The target is a Na+-translocating membrane potential-generating system MpsC domain-containing protein from Nostocales.

Target sequence: MLKTDAITVGQLERELSQRIQSFYRNLLGNIPIKVSCHLFANKLVVLAENSITTAEKVLIEVGKEELAQKFRVNLEQSIRLKLKSLIEEISQVEIADLLSETSLDTELTGIIVVFNKIPKLRASRNSVSK

Starting minibinder: SNLRRQVIYLLRDELEDEVPSVAIKVYRRLVKYFKGVDDDILELVKKFLKEAEEEEASGGGEAKAAKKAKKKQ

Structure prediction before any mutation:
């Protein structure tokens, strides 16, 4: 076996989940956000549950849902580069595209990341079956 | 961090066209959240809260509501 710095797909997914969760919590506070990440070849699916900020919840409560939606769009635009850089740092590959959408009704944020190439990963115990 | 400050300014910019009572509710919740978490951001949000409260006391909410109603025509 070569001595390698590569990690398993599961280790990468867990690190991405933990680091992205911390990123959102540091941004707008200790919200009960839960992040999961799933890698499929050169594509990463990120799901963030309970992703709605306190500001957005208050705006919805007072009947300003359109303002909450506008804030969410602007928020996602403002953080895009830093989120992209974080994912590139962890995965060690460049991102070709990052698409995101948030449902205020279900408090769910979905992110699709397309990498320029498949991240370099160490084989896992289940990698033999194709 | 600088990103967190940018987000607070983004929020302020969106709230400044609203009647002060809306902004006050948002900022009061954020003051509660940032207490003991980030003193620099707490101070910034407290400043915006005070400005919104002063605007409400001076009747600025009535002027914004009137402008908003005319804009809908």
């Amino acid at each position: 076996m070569l001595k390698t710095d590569a990690i398993t797909v599961g280790q990468l997914e867990r690190e991405l989940s933990q680091r992205i969760q911390s990123f959102y919590r540091n941004l707008l506070g200790n919200i009960p956000i839960k992040v999961s990440c799933h890698l499929f070849a050169n594509k990463l699916v990120v799901l963030a549950e309970n992703s709605i900020t306190t500001a957005e919840k208050v705006l919805i409560e007072v009947g300003k849902e359109e303002l909450a939606q506008k804030f969410r769009v602007n928020l996602e635009q403002s953080i895009r580069l830093k989120l992209k850089s974080l994912i590139e740092e962890i995965s060690q590959v460049e991102i070709a595209d990052l698409l995101s959408e948030t449902s205020l009704d279900t408090e769910l944020t979905g992110i699709i990341v397309v990498f320029n190439k498949i991240p370099k990963l160490r084989a896992s115990r289940n990698s033999v079956s194709k | 961090s600088n990103l967190r400050r940018q987000v607070i300014y983004l929020l302020r910019d969106e709230l400044e066209d609203e009647v002060p009572s809306v902004a006050i509710k948002v900022y009061r919740r954020l003051v509660k959240y940032f207490k003991g978490v980030d003193d620099d951001i707490l101070e910034l949000v407290k400043k915006f809260l005070k400005e919104a409260e002063e605007e409400e006391a001076s009747g600025g909410g009535e002027a914004k509501a009137a402008k908003k109603a005319k804009k809908k025509q």

All structures here were predicted, and every binding outcome was computed from their interfaces rather than measured.

Round 1 tried L11E, and the variant seemed, in the prediction, to bind less strongly than the starting design. Leu11, on the binder's first helix, had rested against the target's Ala55 and Phe71. The glutamate version could not be placed reliably, probably because burying a charge on that greasy surface is costly. The starting design remained the current lead.

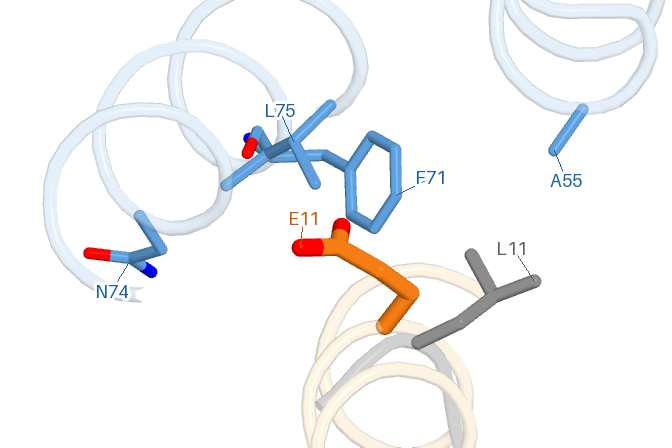
L11E laid onto the earlier pose, with the old side chain gray, the new one orange and target Ala55, Phe71, Asn74 and Leu75 blue. The close-ups each come from a single predicted structure, whose polar contacts are dashed; a bond that most other predictions lack is treated as absent in the text.

Round 2 combined R4Q and V22F, and predicted affinity was greatly improved. On the second helix, Val22 had reached only the target's Val62, whereas Phe22 also covered Lys64 and Leu67. On the first helix, Gln4 still hydrogen-bonded to the backbone of target Asn26, using its own backbone.

The pose shifted as well. Binder Ser1 and Leu3 picked up target Asn26, and binder Gln6 hydrogen-bonded to target Lys82, while Leu3 left target Ile79 and binder Val7 left target Leu28 and Leu75. The ring's wider coverage is a plausible reason for the gain, but neither mutation was tested alone. Both were carried forward.

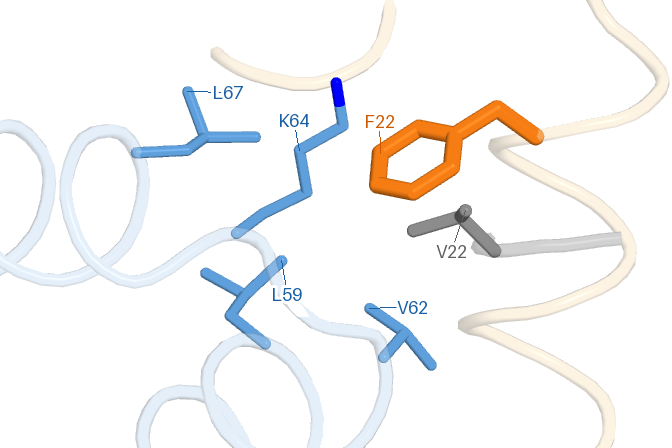
V22F beside target Leu59, Val62, Lys64 and Leu67.

In round 3, the V37I variant, set against the current lead, was a weaker predicted binder. Neither side chain at this binder loop position kept a steady contact with the target, so the contacts don't explain the loss.

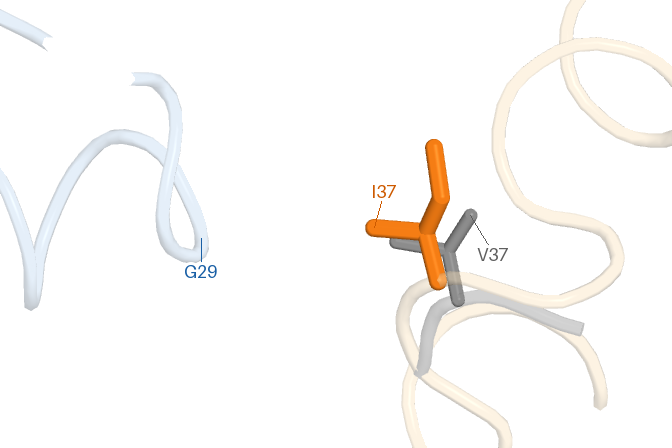
V37I with target Gly29.

Round 4 paired L11F with R29L, and the modelled variant appeared to bind far less strongly than the current lead. Binder Leu11 had fitted among target Ala55, Leu59 and Phe71, while Arg29 on the second helix lay across target Val58 and Val62. No dependable complex emerged. A ring at position 11 may have been too bulky, though losing the arginine could also have mattered.

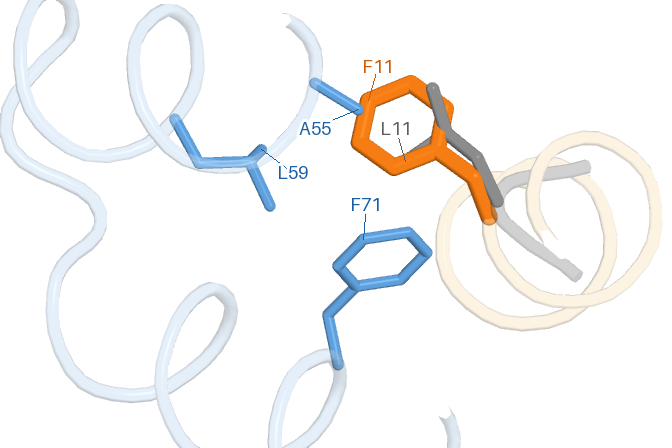
L11F among target Ala55, Leu59 and Phe71.

For L11Y with L30Y in round 5, computed affinity was severely compromised. Binder Leu11 had occupied the same hydrophobic patch, and Leu30, on the second helix, had touched target Thr54 and Val58. The variant's position was uncertain, perhaps because large, polar-tipped rings could not fit where the leucines had.

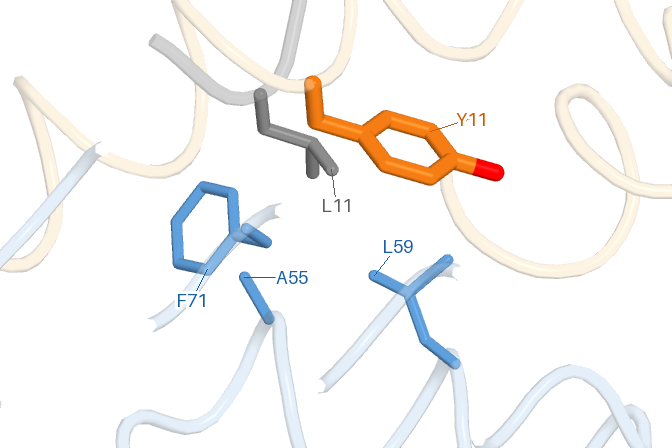
L11Y laid onto the earlier pose, with target Ala55, Leu59 and Phe71.

Round 6 brought F22Y and R29K, giving a much weaker predicted binder than the current lead. Binder Phe22 had met target Val62, Lys64 and Leu67, and binder Arg29 had met target Val58 and Val62. Although both swaps look conservative, no convincing binding mode remained. Tyrosine's hydroxyl may have been buried without a partner, but this round could not separate the mutations.

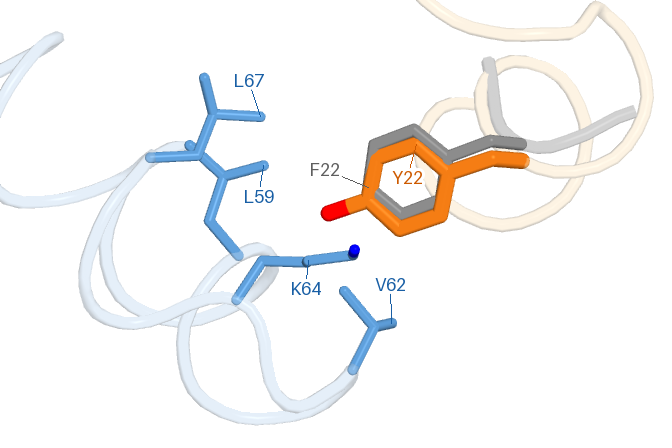
F22Y laid onto the earlier pose, with target Leu59, Val62, Lys64 and Leu67.

With K25V and Y33M in round 7, the prediction suggested far weaker binding. On the binder's second helix, Lys25 had leaned on target Val62, while Tyr33 had covered target Thr54 and Val58 and hydrogen-bonded to Glu61. The variant found no reliable placement. Losing lysine's reach, tyrosine's hydrogen bond or both could have been responsible.

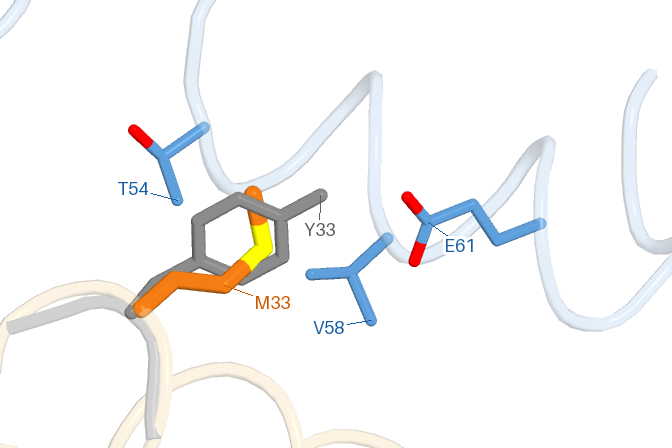
Y33M near target Thr54, Val58 and Glu61.

Round 8 tested L11Y alone, and predicted affinity fell sharply. With tyrosine replacing the leucine between target Ala55, Leu59 and Phe71, the complex was again poorly defined. This mutation was enough to account for round 5, leaving the effect of L30Y unknown. Alongside the glutamate and phenylalanine variants, it suggested a site suited to a nonpolar side chain of about leucine's size.

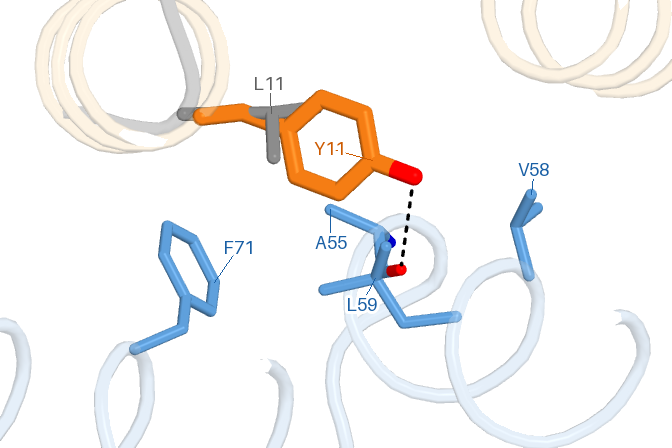
L11Y with target Ala55, Val58, Leu59 and Phe71.

In round 9, the V7I and L15Q variant was expected to be a far weaker binder than the current lead. On the first helix, Val7 had nestled against target Leu27, Thr53 and Phe71, while Leu15 only grazed target Leu67. The model gave no trustworthy arrangement, possibly because of crowding at position 7 or added polarity at 15. The round 2 design still led.

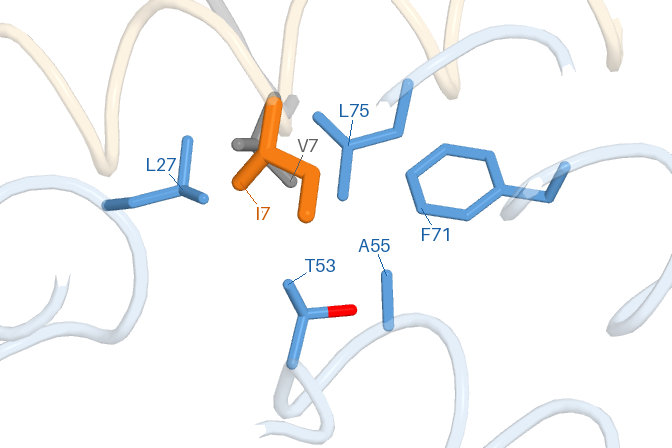
V7I laid onto the earlier pose, with target Leu27, Thr53, Ala55, Phe71 and Leu75.

Round 10 tried Q6E, and the variant seemed, as modelled, to bind more strongly than the current lead. The hydrogen bond from this first-helix position to target Lys82 became a salt bridge. Glutamate has nearly the same shape as glutamine, so the complementary charge likely supplied the gain. Q6E was kept.

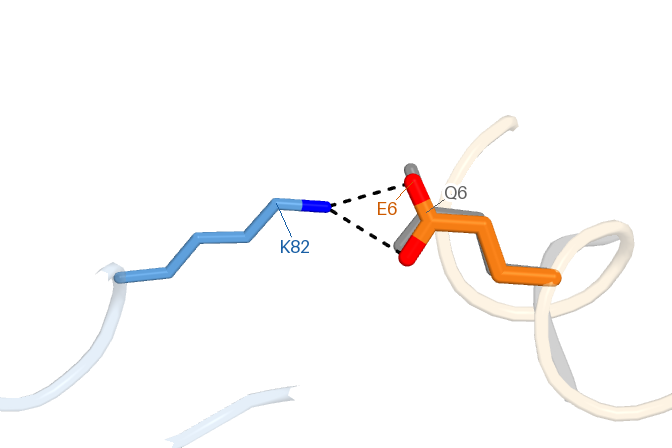
Q6E beside target Lys82.

For E14L with Y33R in round 11, predicted affinity was improved. On the first helix, Leu14 gave up glutamate's hydrogen bond to the backbone of target Phe71 but stayed against that residue, Leu67 and Lys70. Binder Arg33 kept target Thr54, lost Val58 and replaced the hydrogen bond to Glu61 with a salt bridge. Taking a charge off a largely nonpolar patch and adding one opposite an acid could each have helped. Both joined the current lead, their separate contributions unknown.

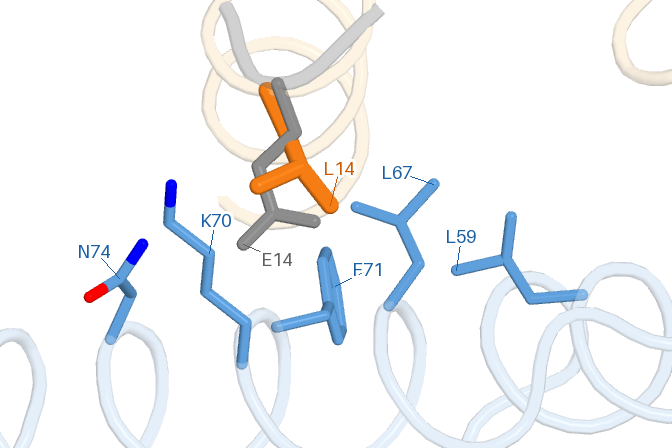
E14L with target Leu59, Leu67, Lys70, Phe71 and Asn74.

Round 12 combined V37I and E62N, giving a weaker computed binder than the current lead. Neither the loop position nor position 62 on the binder's fourth helix consistently touched the target, before or after. The result echoed round 3, again without an explanation in the contacts.

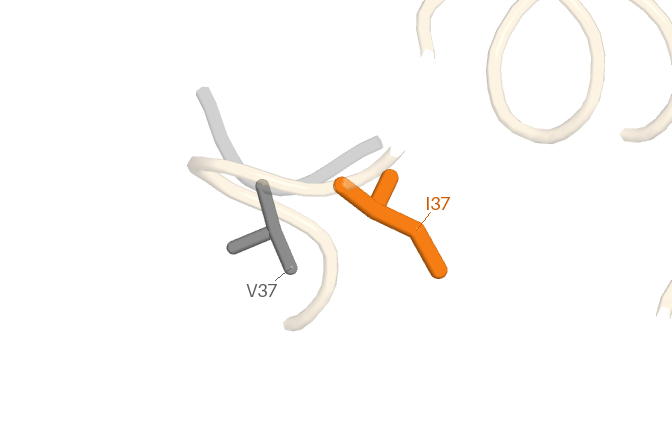
V37I, with no target residue close enough to draw.

Round 13 tried F48H, and the prediction suggested binding about as strong as the current lead's. This third-helix position had no lasting target contact with either ring, which fits the neutral result. The mutation was not kept.

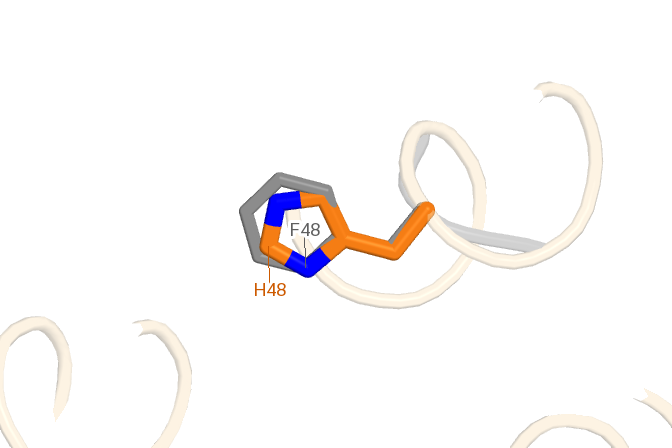
F48H, with no target residue near enough to show.

For E18D with F22K in round 14, modelled affinity was badly compromised. Binder Glu18, in a loop, had touched target Leu67, and binder Phe22 had spanned target Leu59, Val62, Lys64 and Leu67. The variant could not be positioned with confidence. Lysine probably suited that oily patch and its neighbouring positive charge poorly, though shortening the acid may have contributed.

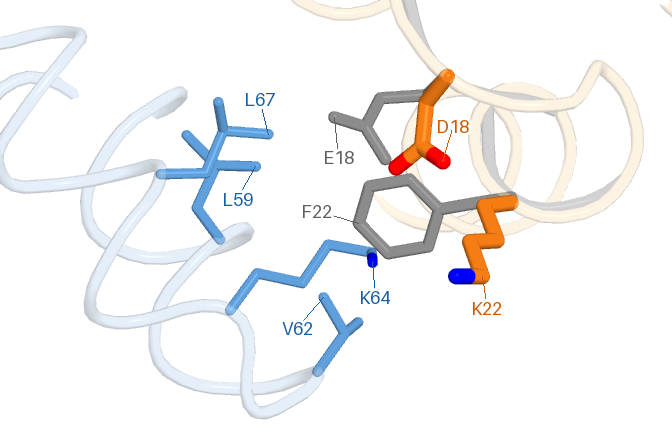
F22K and E18D near target Leu59, Val62, Lys64 and Leu67.

In round 15, the L15V variant, compared with the current lead, was a far weaker predicted binder. Both side chains merely brushed target Leu67, but binder Val26 lost its contact with target Leu59. Leu15 may therefore support the arrangement of the binder's helices, a job less suited to valine, which is shorter and less comfortable in a helix.

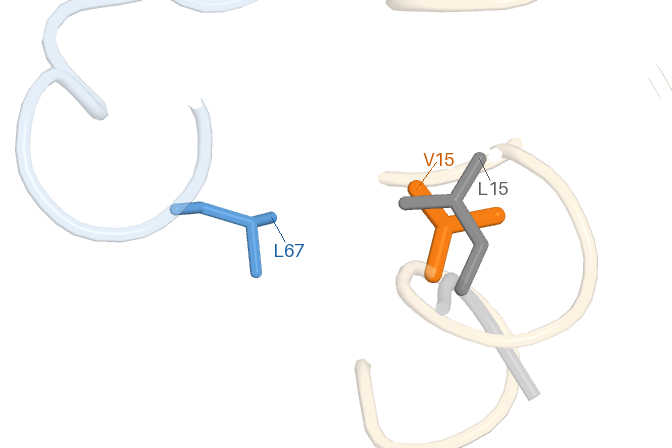
L15V beside target Leu67.

Round 16 paired R29K with K68A, and the modelled variant appeared to bind about as strongly as the current lead. Binder Lys29 preserved arginine's contacts with target Val58 and Val62, plus the salt bridge it by then made to Glu61. Position 68, on the fourth helix, had no steady target partner either way. Neither mutation was retained.

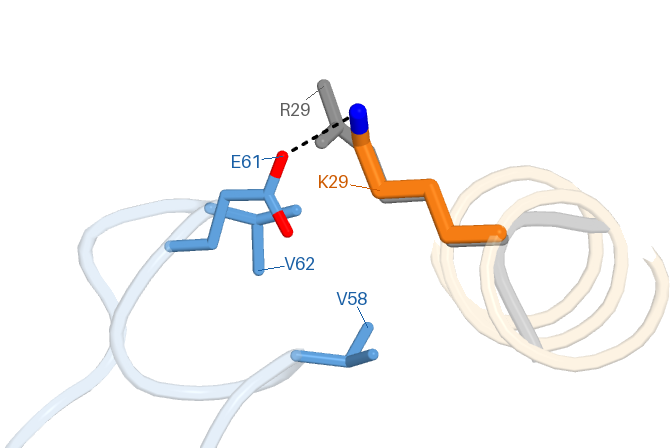
R29K with target Val58, Glu61 and Val62.

With Q4K and E6Q in round 17, predicted affinity dropped steeply. Binder Gln4 had come to rest on target Leu28 and Gly29, whereas Lys4 lay against Asn26. The salt bridge to target Lys82 reverted to a hydrogen bond. Binder Ser1 also lost its hydrogen bond to target Asn26, and binder Val7 lost target Phe71. Undoing round 10 likely explained part of the drop, and Q4K may have added to it.

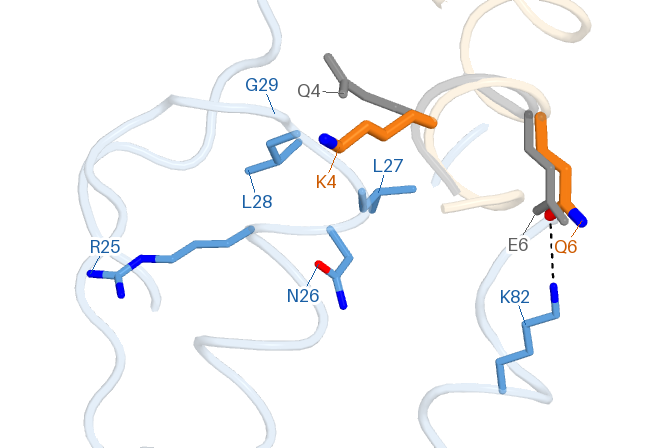
Q4K and E6Q with target Arg25 through Gly29 and Lys82.

In round 18, R29K alone gave a predicted binder equivalent to the current lead. Lysine again lay along target Val58 and Val62 and paired with Glu61, so either long, positive side chain seemed adequate. That pointed to F22Y as the likelier problem in round 6, albeit in an earlier background. Arg29 stayed.

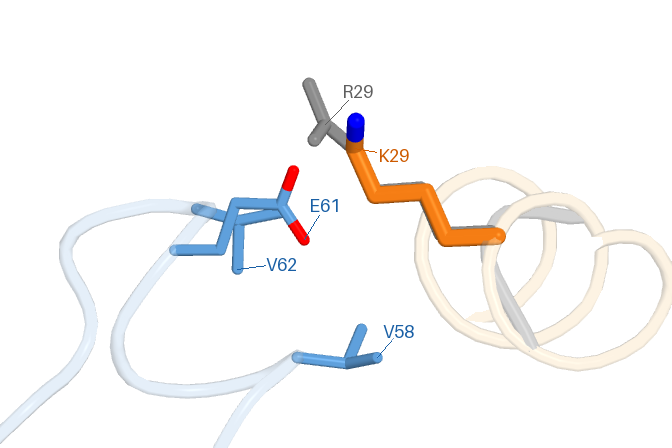
R29K beside target Val58, Glu61 and Val62.

The best design overall came from round 11. It carried R4Q, Q6E, E14L, V22F and Y33R and was predicted to bind far better than the start.

Final sequence: SNLQREVIYLLRDLLEDEVPSFAIKVYRRLVKRFKGVDDDILELVKKFLKEAEEEEASGGGEAKAAKKAKKKQ

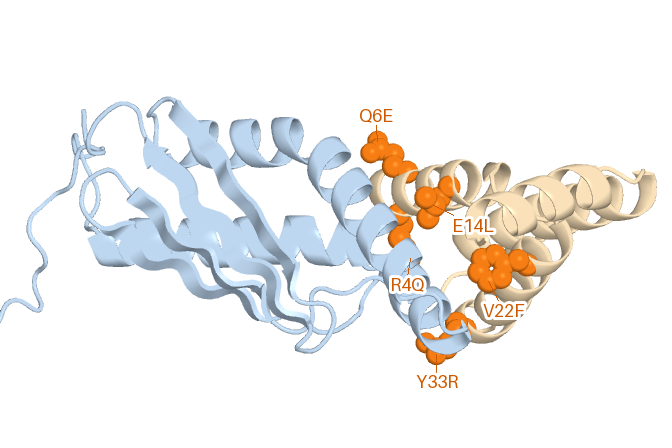
The final complex, with the target pale blue, the binder pale orange and side chains changed from the start as orange spheres.

For this target, the predictions favored a hydrophobic face built from the binder's first two helices. Val7, Leu11 and Leu14 gathered around target Phe71, while Phe22 covered target Leu59, Val62 and Leu67. Binder Leu3, Leu10, Val26 and Leu30 extended that surface. Around it they favored complementary charges: glutamate at binder position 6 for target Lys82, and arginine or lysine at 29 for target Glu61. Arg33 on the binder reached the same acid, though it, Gln4, Leu14 and Phe22 were each gained only as part of a pair.

The predictions argued against a charge or an aromatic ring at binder position 11 and, less certainly, a hydroxyl or positive charge at 22. They also favored leaving the binder's Leu15 and Val37 alone, even though these had little or no steady contact with the target.